# Nanobody design against a Legionella methyltransferase

The target is a class I SAM-dependent methyltransferase from Legionella, possibly a single domain of the full protein. Its site combines helices near both ends of the chain with several loops and strand residues.

Target sequence: MRNHYMSMYDMRQFFKTYFSSASEKSILVKLLDKRFHPPSHTANILDLGCHDGALMKNIVNAYAKRLPEKLVITGVDPSLQAIKEYAKADFPIPVQTNTFAGTAEDYFDVCTDHFDWIFASQCLYWSPDLPKIIKQIHETGDSALIVIRGCHGIYEIQSQFRHYIGNHLEKFYTDKEVEMALRTQKILFQKESLSTSIRLPDKDSIELKWLILFFLQMEEESLGDKIFCEVRDWITSRTSGSIHHEVHFFWLGNAILQGITI

Starting nanobody sequence: QVQLQESGGGLVQAGGSLRLSCAASGRISIILFTGWYRQAPGKERELVATIFWFGLTDYADSVRGRFTIARDNAKNTVYLQMNSLNPEDTAVYYCNADIILGGSGELLEYWGQGTQVTVSS

Structure prediction before any mutation:
Amino acid sequence: MRNHYMSMYDMRQFFKTYFSSASEKSILVKLLDKRFHPPSHTANILDLGCHDGALMKNIVNAYAKRLPEKLVITGVDPSLQAIKEYAKADFPIPVQTNTFAGTAEDYFDVCTDHFDWIFASQCLYWSPDLPKIIKQIHETGDSALIVIRGCHGIYEIQSQFRHYIGNHLEKFYTDKEVEMALRTQKILFQKESLSTSIRLPDKDSIELKWLILFFLQMEEESLGDKIFCEVRDWITSRTSGSIHHEVHFFWLGNAILQGITI
Amino acid sequence: QVQLQESGGGLVQAGGSLRLSCAASGRISIILFTGWYRQAPGKERELVATIFWFGLTDYADSVRGRFTIARDNAKNTVYLQMNSLNPEDTAVYYCNADIILGGSGELLEYWGQGTQVTVSS
């Protein structure tokens, strides 16, 4: 007889798998192979939305032989605890680590430096002025990468059923707004997109109920059978038992690959 | 962007009660999971209580029956009610949360700065 209870750890792991950035970070690191060419003697890197530094550690680990003797990395994040962990990051090569506790916008208000590379991974969702921050990234870095998710998956579900979600889901940007801001300002870029998917739990499972509670930001008591069936039926009609994410990579400046010649 | 801030710590006599708060500020996407951890001097950080988005909870055996974790969605705040406190509960208490950026964005783990709880005999 199958046990239908899911432990707290199993549930946390299910959501970590669905929202996992591990494969996306691995693919990002692979994509850098043809694009990431820092100066050979000195490099100055800006890591916007750096959190605790997991992405930057992956990059430095993968490209240590390509990196110069003088490597300066600046991590910017509004989370004080994340910045404290960033400052303690142990890199496989010597790195001068600078940190700034604030938003990317706060940092650019006081920044006088120029960077060889700017990474803005998953940090532009709520910029108060997206065109401005994108222009600042473009003007301040020789090369840049912006990473942001698209409007499919959970965003699409929440948009369809926003009338069930409390006093409103706050709007956030996706790749469409980043692309529009780049095009309107005539900033050259290359866009790469990655689609991944995860299999939905069985249509009658408690796990699917928990996902729907999460999608609608509901407490368990509020999800009645009518709402559950409506959302379940909509999701299953639009998918073949899987829900997908799209992650978009915007390459700016010297990170842009030139066309292939004969 | 998200910050977590703990409050409600302080000095209390054995047998007393305290209520800790963990308030999430900034642009809040989705808080999937919140946990309370504690660290006494010279000891490793240990998990105390957890709460999931829709109200599922779990507790360490050392606090089960004495501590209650609860959520106030309207205030983006998680509480730890601590009753029947004893000197062994003395520690810095840290809030921890798994937060998803931009709805379908990256899941990131956030920590508060901690709040001191001191239980005198």

Numbering is sequential along each chain, without an antibody scheme. Structures and outcomes are all computed, with nothing measured in a lab. Each variant edits the nanobody and is compared with the reference, the best design so far.

## 1. Leu101Ser/Tyr110Ile

Predicted binding after Leu101Ser/Tyr110Ile is greatly reduced. In the reference's CDR3, Leu101 packs against target Tyr125, and Tyr110 against target His51 and Ser79. The variant has no reliable pose, so its contacts are unknown and neither edit can be singled out.

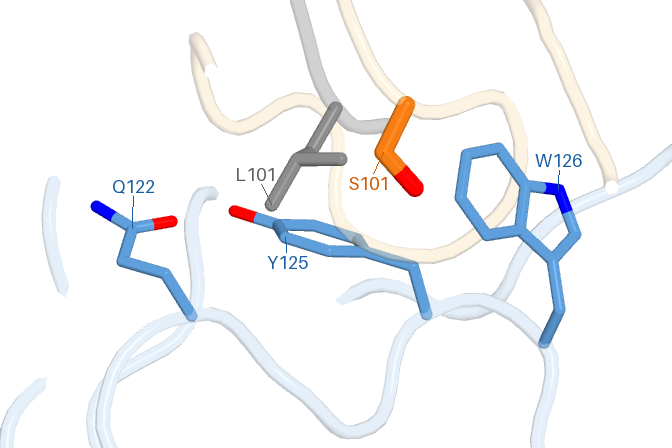
Leu101Ser overlaid on the reference pose, with the old side chain gray, the new one orange, and target Gln122, Tyr125 and Trp126 blue. The close-ups each come from a single predicted structure, whose polar contacts are dashed; the text follows the consensus of the predictions, so the two can differ.

## 2. Glu109His

The Glu109His variant is predicted to bind far worse. This CDR3 position keeps its backbone hydrogen bond to target His51 but trades a salt bridge with target Arg12 for packing on target Lys16. A largely neutral histidine probably suits these basic neighbors less than a carboxylate does.

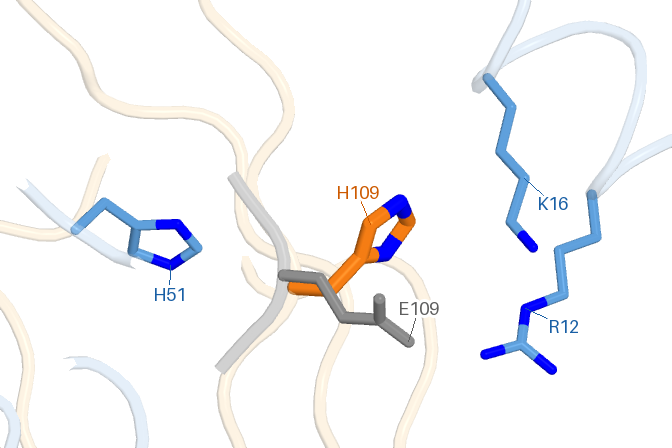
Glu109His with target Arg12, Lys16 and His51.

## 3. Ile30Leu

For the Ile30Leu variant, the modelled interface binds worse. Ile30 in CDR1 rests on target Phe214 and Gln217, whereas leucine keeps only Phe214. The pose shifts, and binder Arg27 leaves target Trp126. With hydrophobicity little changed, the position of the branch seems to matter.

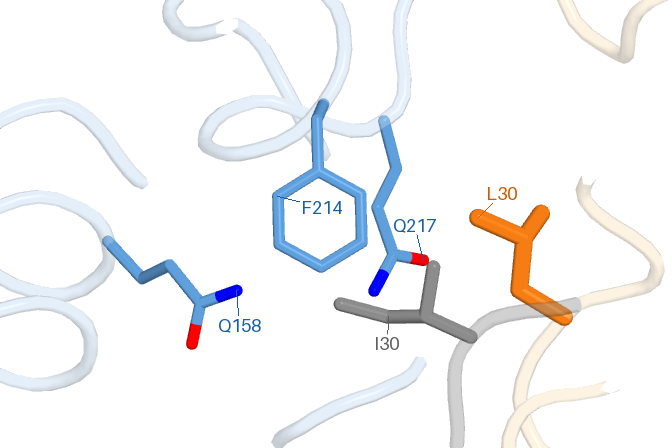
Ile30Leu with target Gln158, Phe214 and Gln217.

## 4. Gly102Asp

With Gly102Asp in place, predicted binding is weaker than for the reference. Gly102 in CDR3 grazes target Tyr125, Trp126 and Phe172, while aspartate grazes only Trp126. Binder Gln1 and Gln3 also lose hydrogen bonds to the target backbone. A charge may fit poorly among these rings, or the loop may need glycine's flexibility.

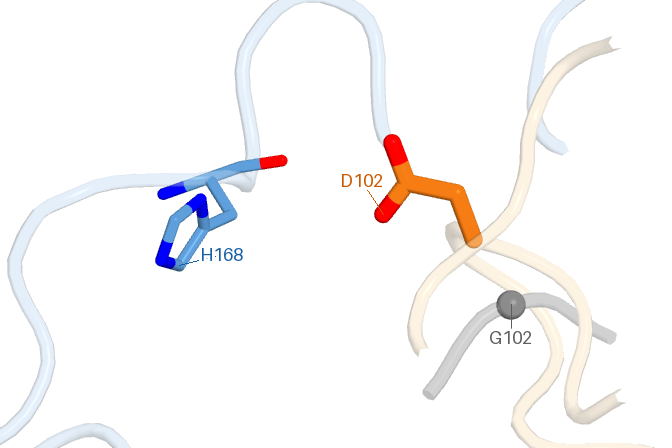
Gly102Asp with target His168, the reference overlaid on the new pose.

## 5. Leu108Ile/Tyr110Pro

Computed binding after Leu108Ile/Tyr110Pro falls sharply. Both original CDR3 side chains lie against target His51, and Tyr110 also meets target Ser79. No dependable pose emerges for the variant. Losing the ring and constraining the backbone with proline could both hurt, though Leu108Ile may contribute.

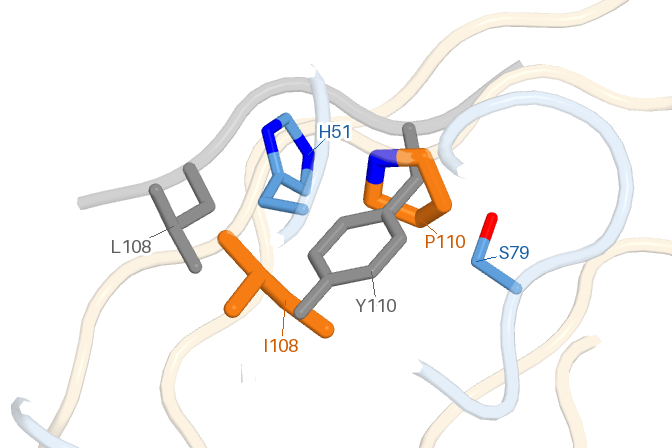
Leu108Ile/Tyr110Pro overlaid on the reference pose, with target His51 and Ser79.

## 6. Gly103Ser/Tyr110Ala

The Gly103Ser/Tyr110Ala variant is expected to bind worse. Gly103 only brushes the target, whereas Ser103 packs on and hydrogen-bonds to target His51 in a shifted pose. Ala110 makes no lasting contact. Every replacement of Tyr110 accompanies a predicted loss, suggesting its ring matters, although none is tested alone.

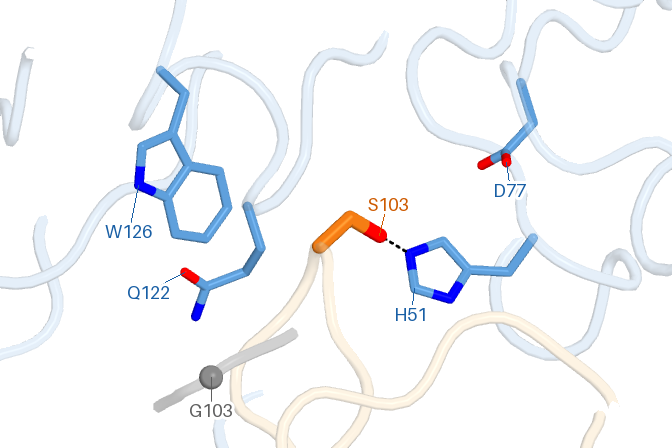
Gly103Ser with target His51, Asp77, Gln122 and Trp126, the reference overlaid on the new pose.

## 7. Trp53Phe

For the Trp53Phe variant, the predicted interface binds better. In CDR2, tryptophan leans on the polar target Gln217, while phenylalanine packs against target Phe15, Leu213 and Phe214. The smaller ring apparently fits a hydrophobic cluster that the indole misses. This variant becomes the reference.

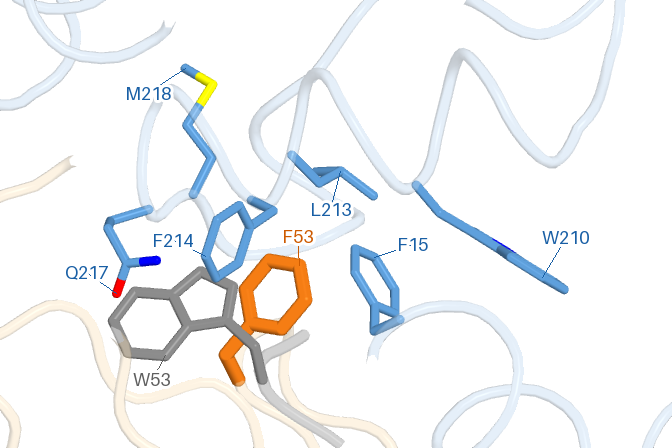
Trp53Phe with target Phe15, Trp210, Leu213, Phe214, Gln217 and Met218.

## 8. Phe33Leu/Phe53Ile

With Phe33Leu/Phe53Ile in place, modelled binding is weaker than for the reference. Position 33 in CDR1 still packs on target Arg12, but without an aromatic face. Ile53 gives up the hydrophobic cluster for target Gln217, the partner tryptophan had. That suggests phenylalanine's particular shape matters, though either edit could cause the loss.

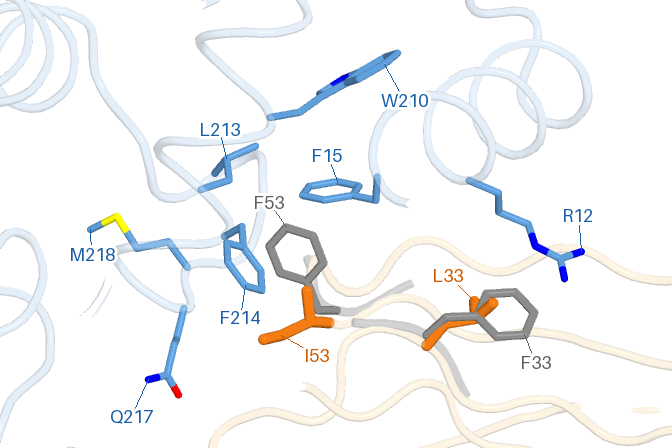
Phe33Leu/Phe53Ile with target Arg12, Phe15, Leu213, Phe214 and Gln217.

## 9. Ile30Leu

Predicted binding after Ile30Leu, now alongside Phe53, is greatly reduced. Leucine again keeps target Phe214 and loses Gln217. Farther away, binder Leu101 leaves target Tyr125, and binder Ser104 loses its backbone hydrogen bond to target Arg149. Isoleucine may help seat the neighboring loops.

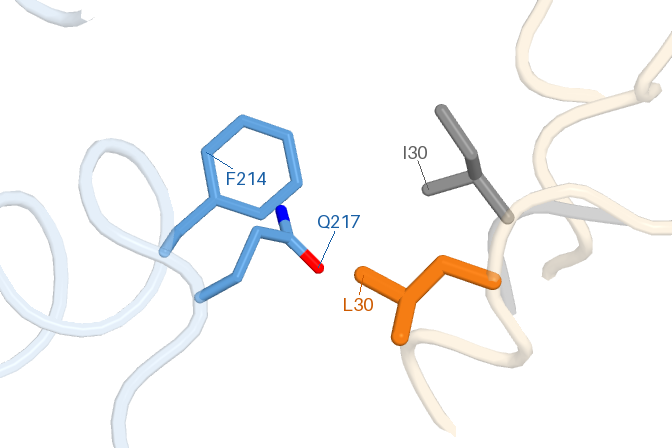
Ile30Leu with target Phe214 and Gln217, the reference overlaid on the new pose.

## 10. Ser29Thr

The Ser29Thr variant is predicted to bind better. Ser29 in CDR1 just grazes target Trp126, and threonine adds light contact with target Phe172 and Gln217. Binder Gln1 regains a hydrogen bond to the backbone of target Cys123. The extra methyl may fill space, but such faint contacts explain little. The edit is carried forward.

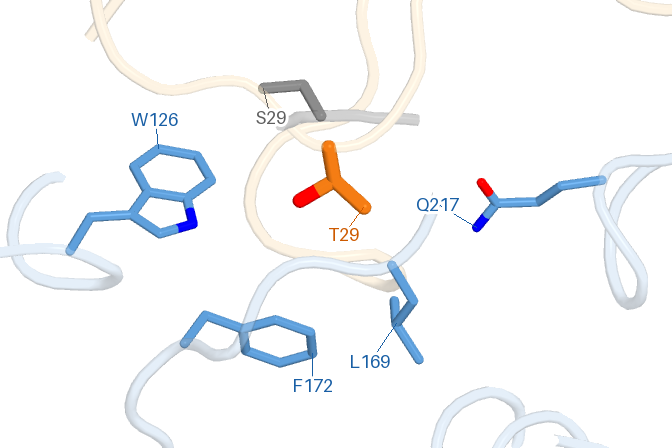
Ser29Thr with target Trp126, Leu169, Phe172 and Gln217.

## 11. Leu56Lys/Asp98Gly

For the Leu56Lys/Asp98Gly variant, the computed interface binds better. In CDR2, Lys56 keeps leucine's contact with target Met11 but loses Met8. In CDR3, Gly98 gives up a salt bridge with target Arg12. Meanwhile, framework Leu47 gains packing on target Met8 and Tyr9, and binder Leu32 on target Phe19. This repacking may outweigh the losses, though neither edit is isolated. Both enter the reference.

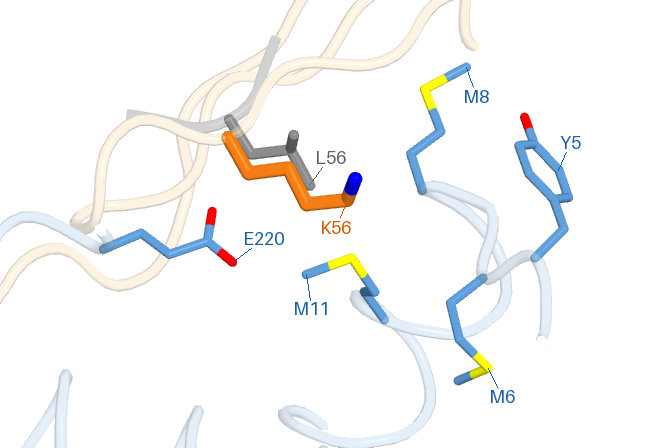
Leu56Lys with target Tyr5, Met6, Met8, Met11 and Glu220.

## 12. Arg27Phe/Gly55Asn

With Arg27Phe/Gly55Asn in place, expected binding is weaker than for the reference. Phe27 in CDR1 still packs on target Trp126 but cannot keep arginine's salt bridge with target Glu170. Asn55 in CDR2 hydrogen-bonds to target Glu219, which glycine only grazes, while framework Arg71 loses its salt bridge there. The new bond probably fails to offset the lost charge pairs.

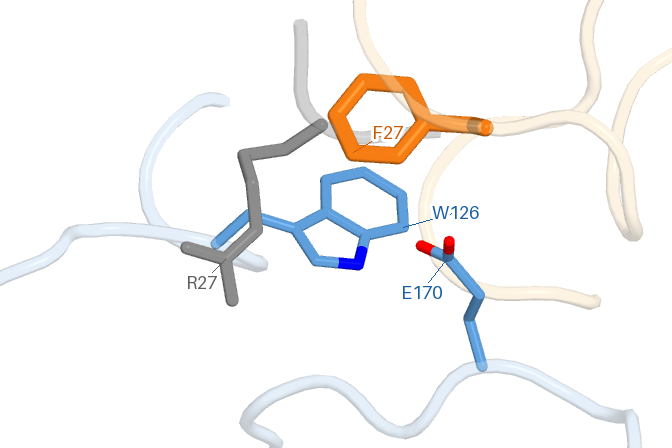
Arg27Phe with target Trp126 and Glu170, the reference overlaid on the new pose.

## 13. Ile28Val/Leu32Gln

Modelled binding after Ile28Val/Leu32Gln is reduced. Position 28 in CDR1 makes only light contact with either side chain. Leu32 packs against target Phe15, Phe19 and Phe214, and glutamine loses Phe19. A polar amide among these rings is the likelier cause, although the edits come together.

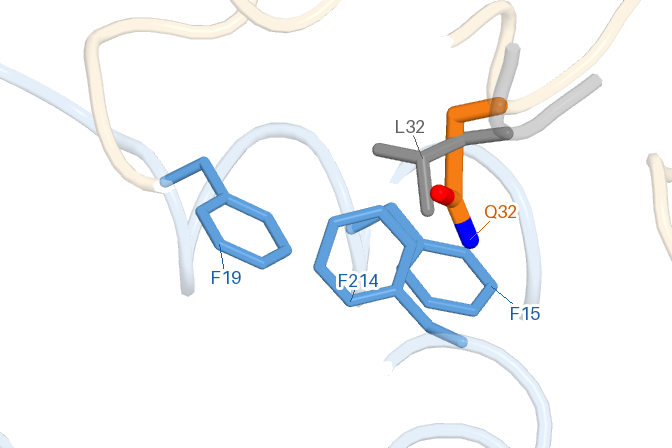
Leu32Gln with target Phe15, Phe19 and Phe214.

## 14. Ser104Asp/Leu107Val

The Ser104Asp/Leu107Val variant is predicted to bind better. In CDR3, Asp104 keeps serine's contacts with target Ile154 and His245, including the His245 hydrogen bond, and swaps a backbone hydrogen bond to target Arg149 for packing against it. Val107 packs on target Lys16 and Phe19, replacing leucine's Phe15 contact and backbone bond to Phe19. An acid near arginine or a more compact side chain could each help. Both edits are kept.

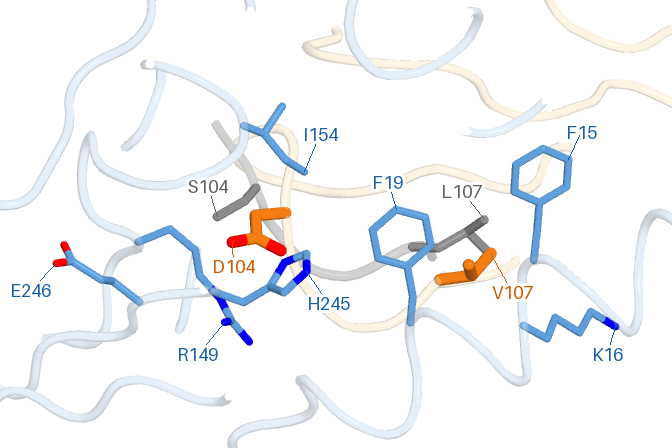
Ser104Asp/Leu107Val with target Phe15, Lys16, Phe19, Arg149, Ile154, His245 and Glu246.

## 15. Asp58Glu/Leu101Gly

For the Asp58Glu/Leu101Gly variant, the predicted interface binds worse. In CDR2, the longer Glu58 hydrogen-bonds to target Ser7 instead of the Met8 backbone. Gly101 merely brushes target Tyr125, where leucine packs. Binder Asp104 gains a salt bridge with target Arg149, apparently too little to compensate. Shrinking Leu101 again accompanies a loss, again with a second edit present.

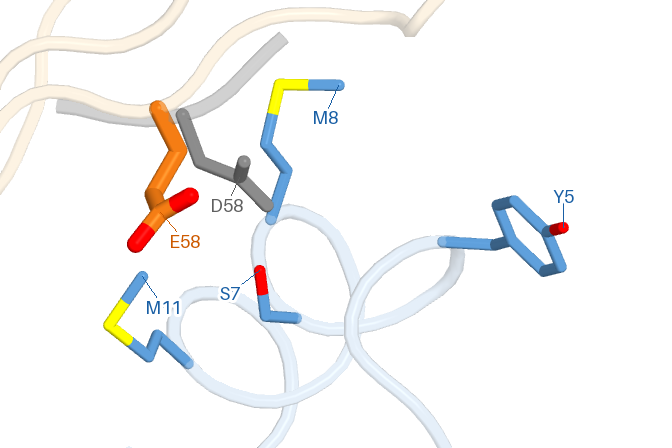
Asp58Glu with target Tyr5, Ser7, Met8 and Met11.

## 16. Thr50Ile/Glu106Asp

With Thr50Ile/Glu106Asp in place, computed binding is far weaker than for the reference. Ile50 in CDR2 packs on target Met8 and Arg12 but lacks threonine's hydrogen bond to Arg12, and binder Asn96 loses its own. Asp106 in CDR3 keeps glutamate's bonds to target Ser23 and Lys25 but lies close to target Glu24. Lost hydrogen bonds and charge repulsion may both contribute.

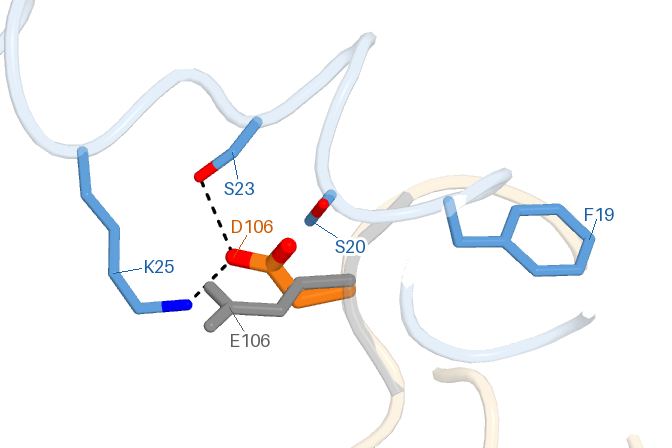
Glu106Asp with target Phe19, Ser20, Ser23 and Lys25.

## Final design and target preferences

Variant 14 is the best overall, carrying Ser29Thr/Trp53Phe/Leu56Lys/Asp98Gly/Ser104Asp/Leu107Val. Its interface is modelled with confidence, and it is predicted to bind far better than the starting design.

Final nanobody sequence: QVQLQESGGGLVQAGGSLRLSCAASGRITIILFTGWYRQAPGKERELVATIFFFGKTDYADSVRGRFTIARDNAKNTVYLQMNSLNPEDTAVYYCNAGIILGGDGEVLEYWGQGTQVTVSS

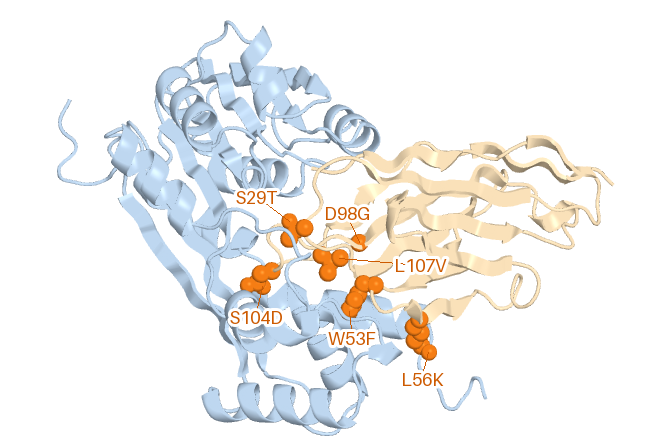
The final complex, with the target pale blue, the binder pale orange, and side chains that differ from the start as orange spheres.

The predictions favor closely fitted hydrophobic side chains against target Phe15, Phe19, Leu213 and Phe214, supplied by binder Ile30, Leu32, Phe53 and Ile100. Binder Phe52 and Phe54 extend this packing to target Met11. Single edits support phenylalanine over tryptophan at binder position 53, isoleucine over leucine at 30, and threonine over serine at 29.

Around this core, the predictions favor complementary polar groups. Target Arg12 takes a salt bridge from binder Glu109 and hydrogen bonds from binder Tyr37, Thr50 and Asn96, while the Asp98 bridge appears dispensable. Binder Arg27, Arg71 and Glu106 pair with target Glu170, Glu219 and Lys25, respectively. Paired edits also point, less firmly, to keeping binder Tyr110 against target His51, binder Leu101 against target Tyr125, and binder Asp104 and Val107.

The models disfavor replacing binder Glu109 with histidine or Gly102 with aspartate and, more tentatively, placing a polar side chain at position 32 or removing the hydroxyl at 50.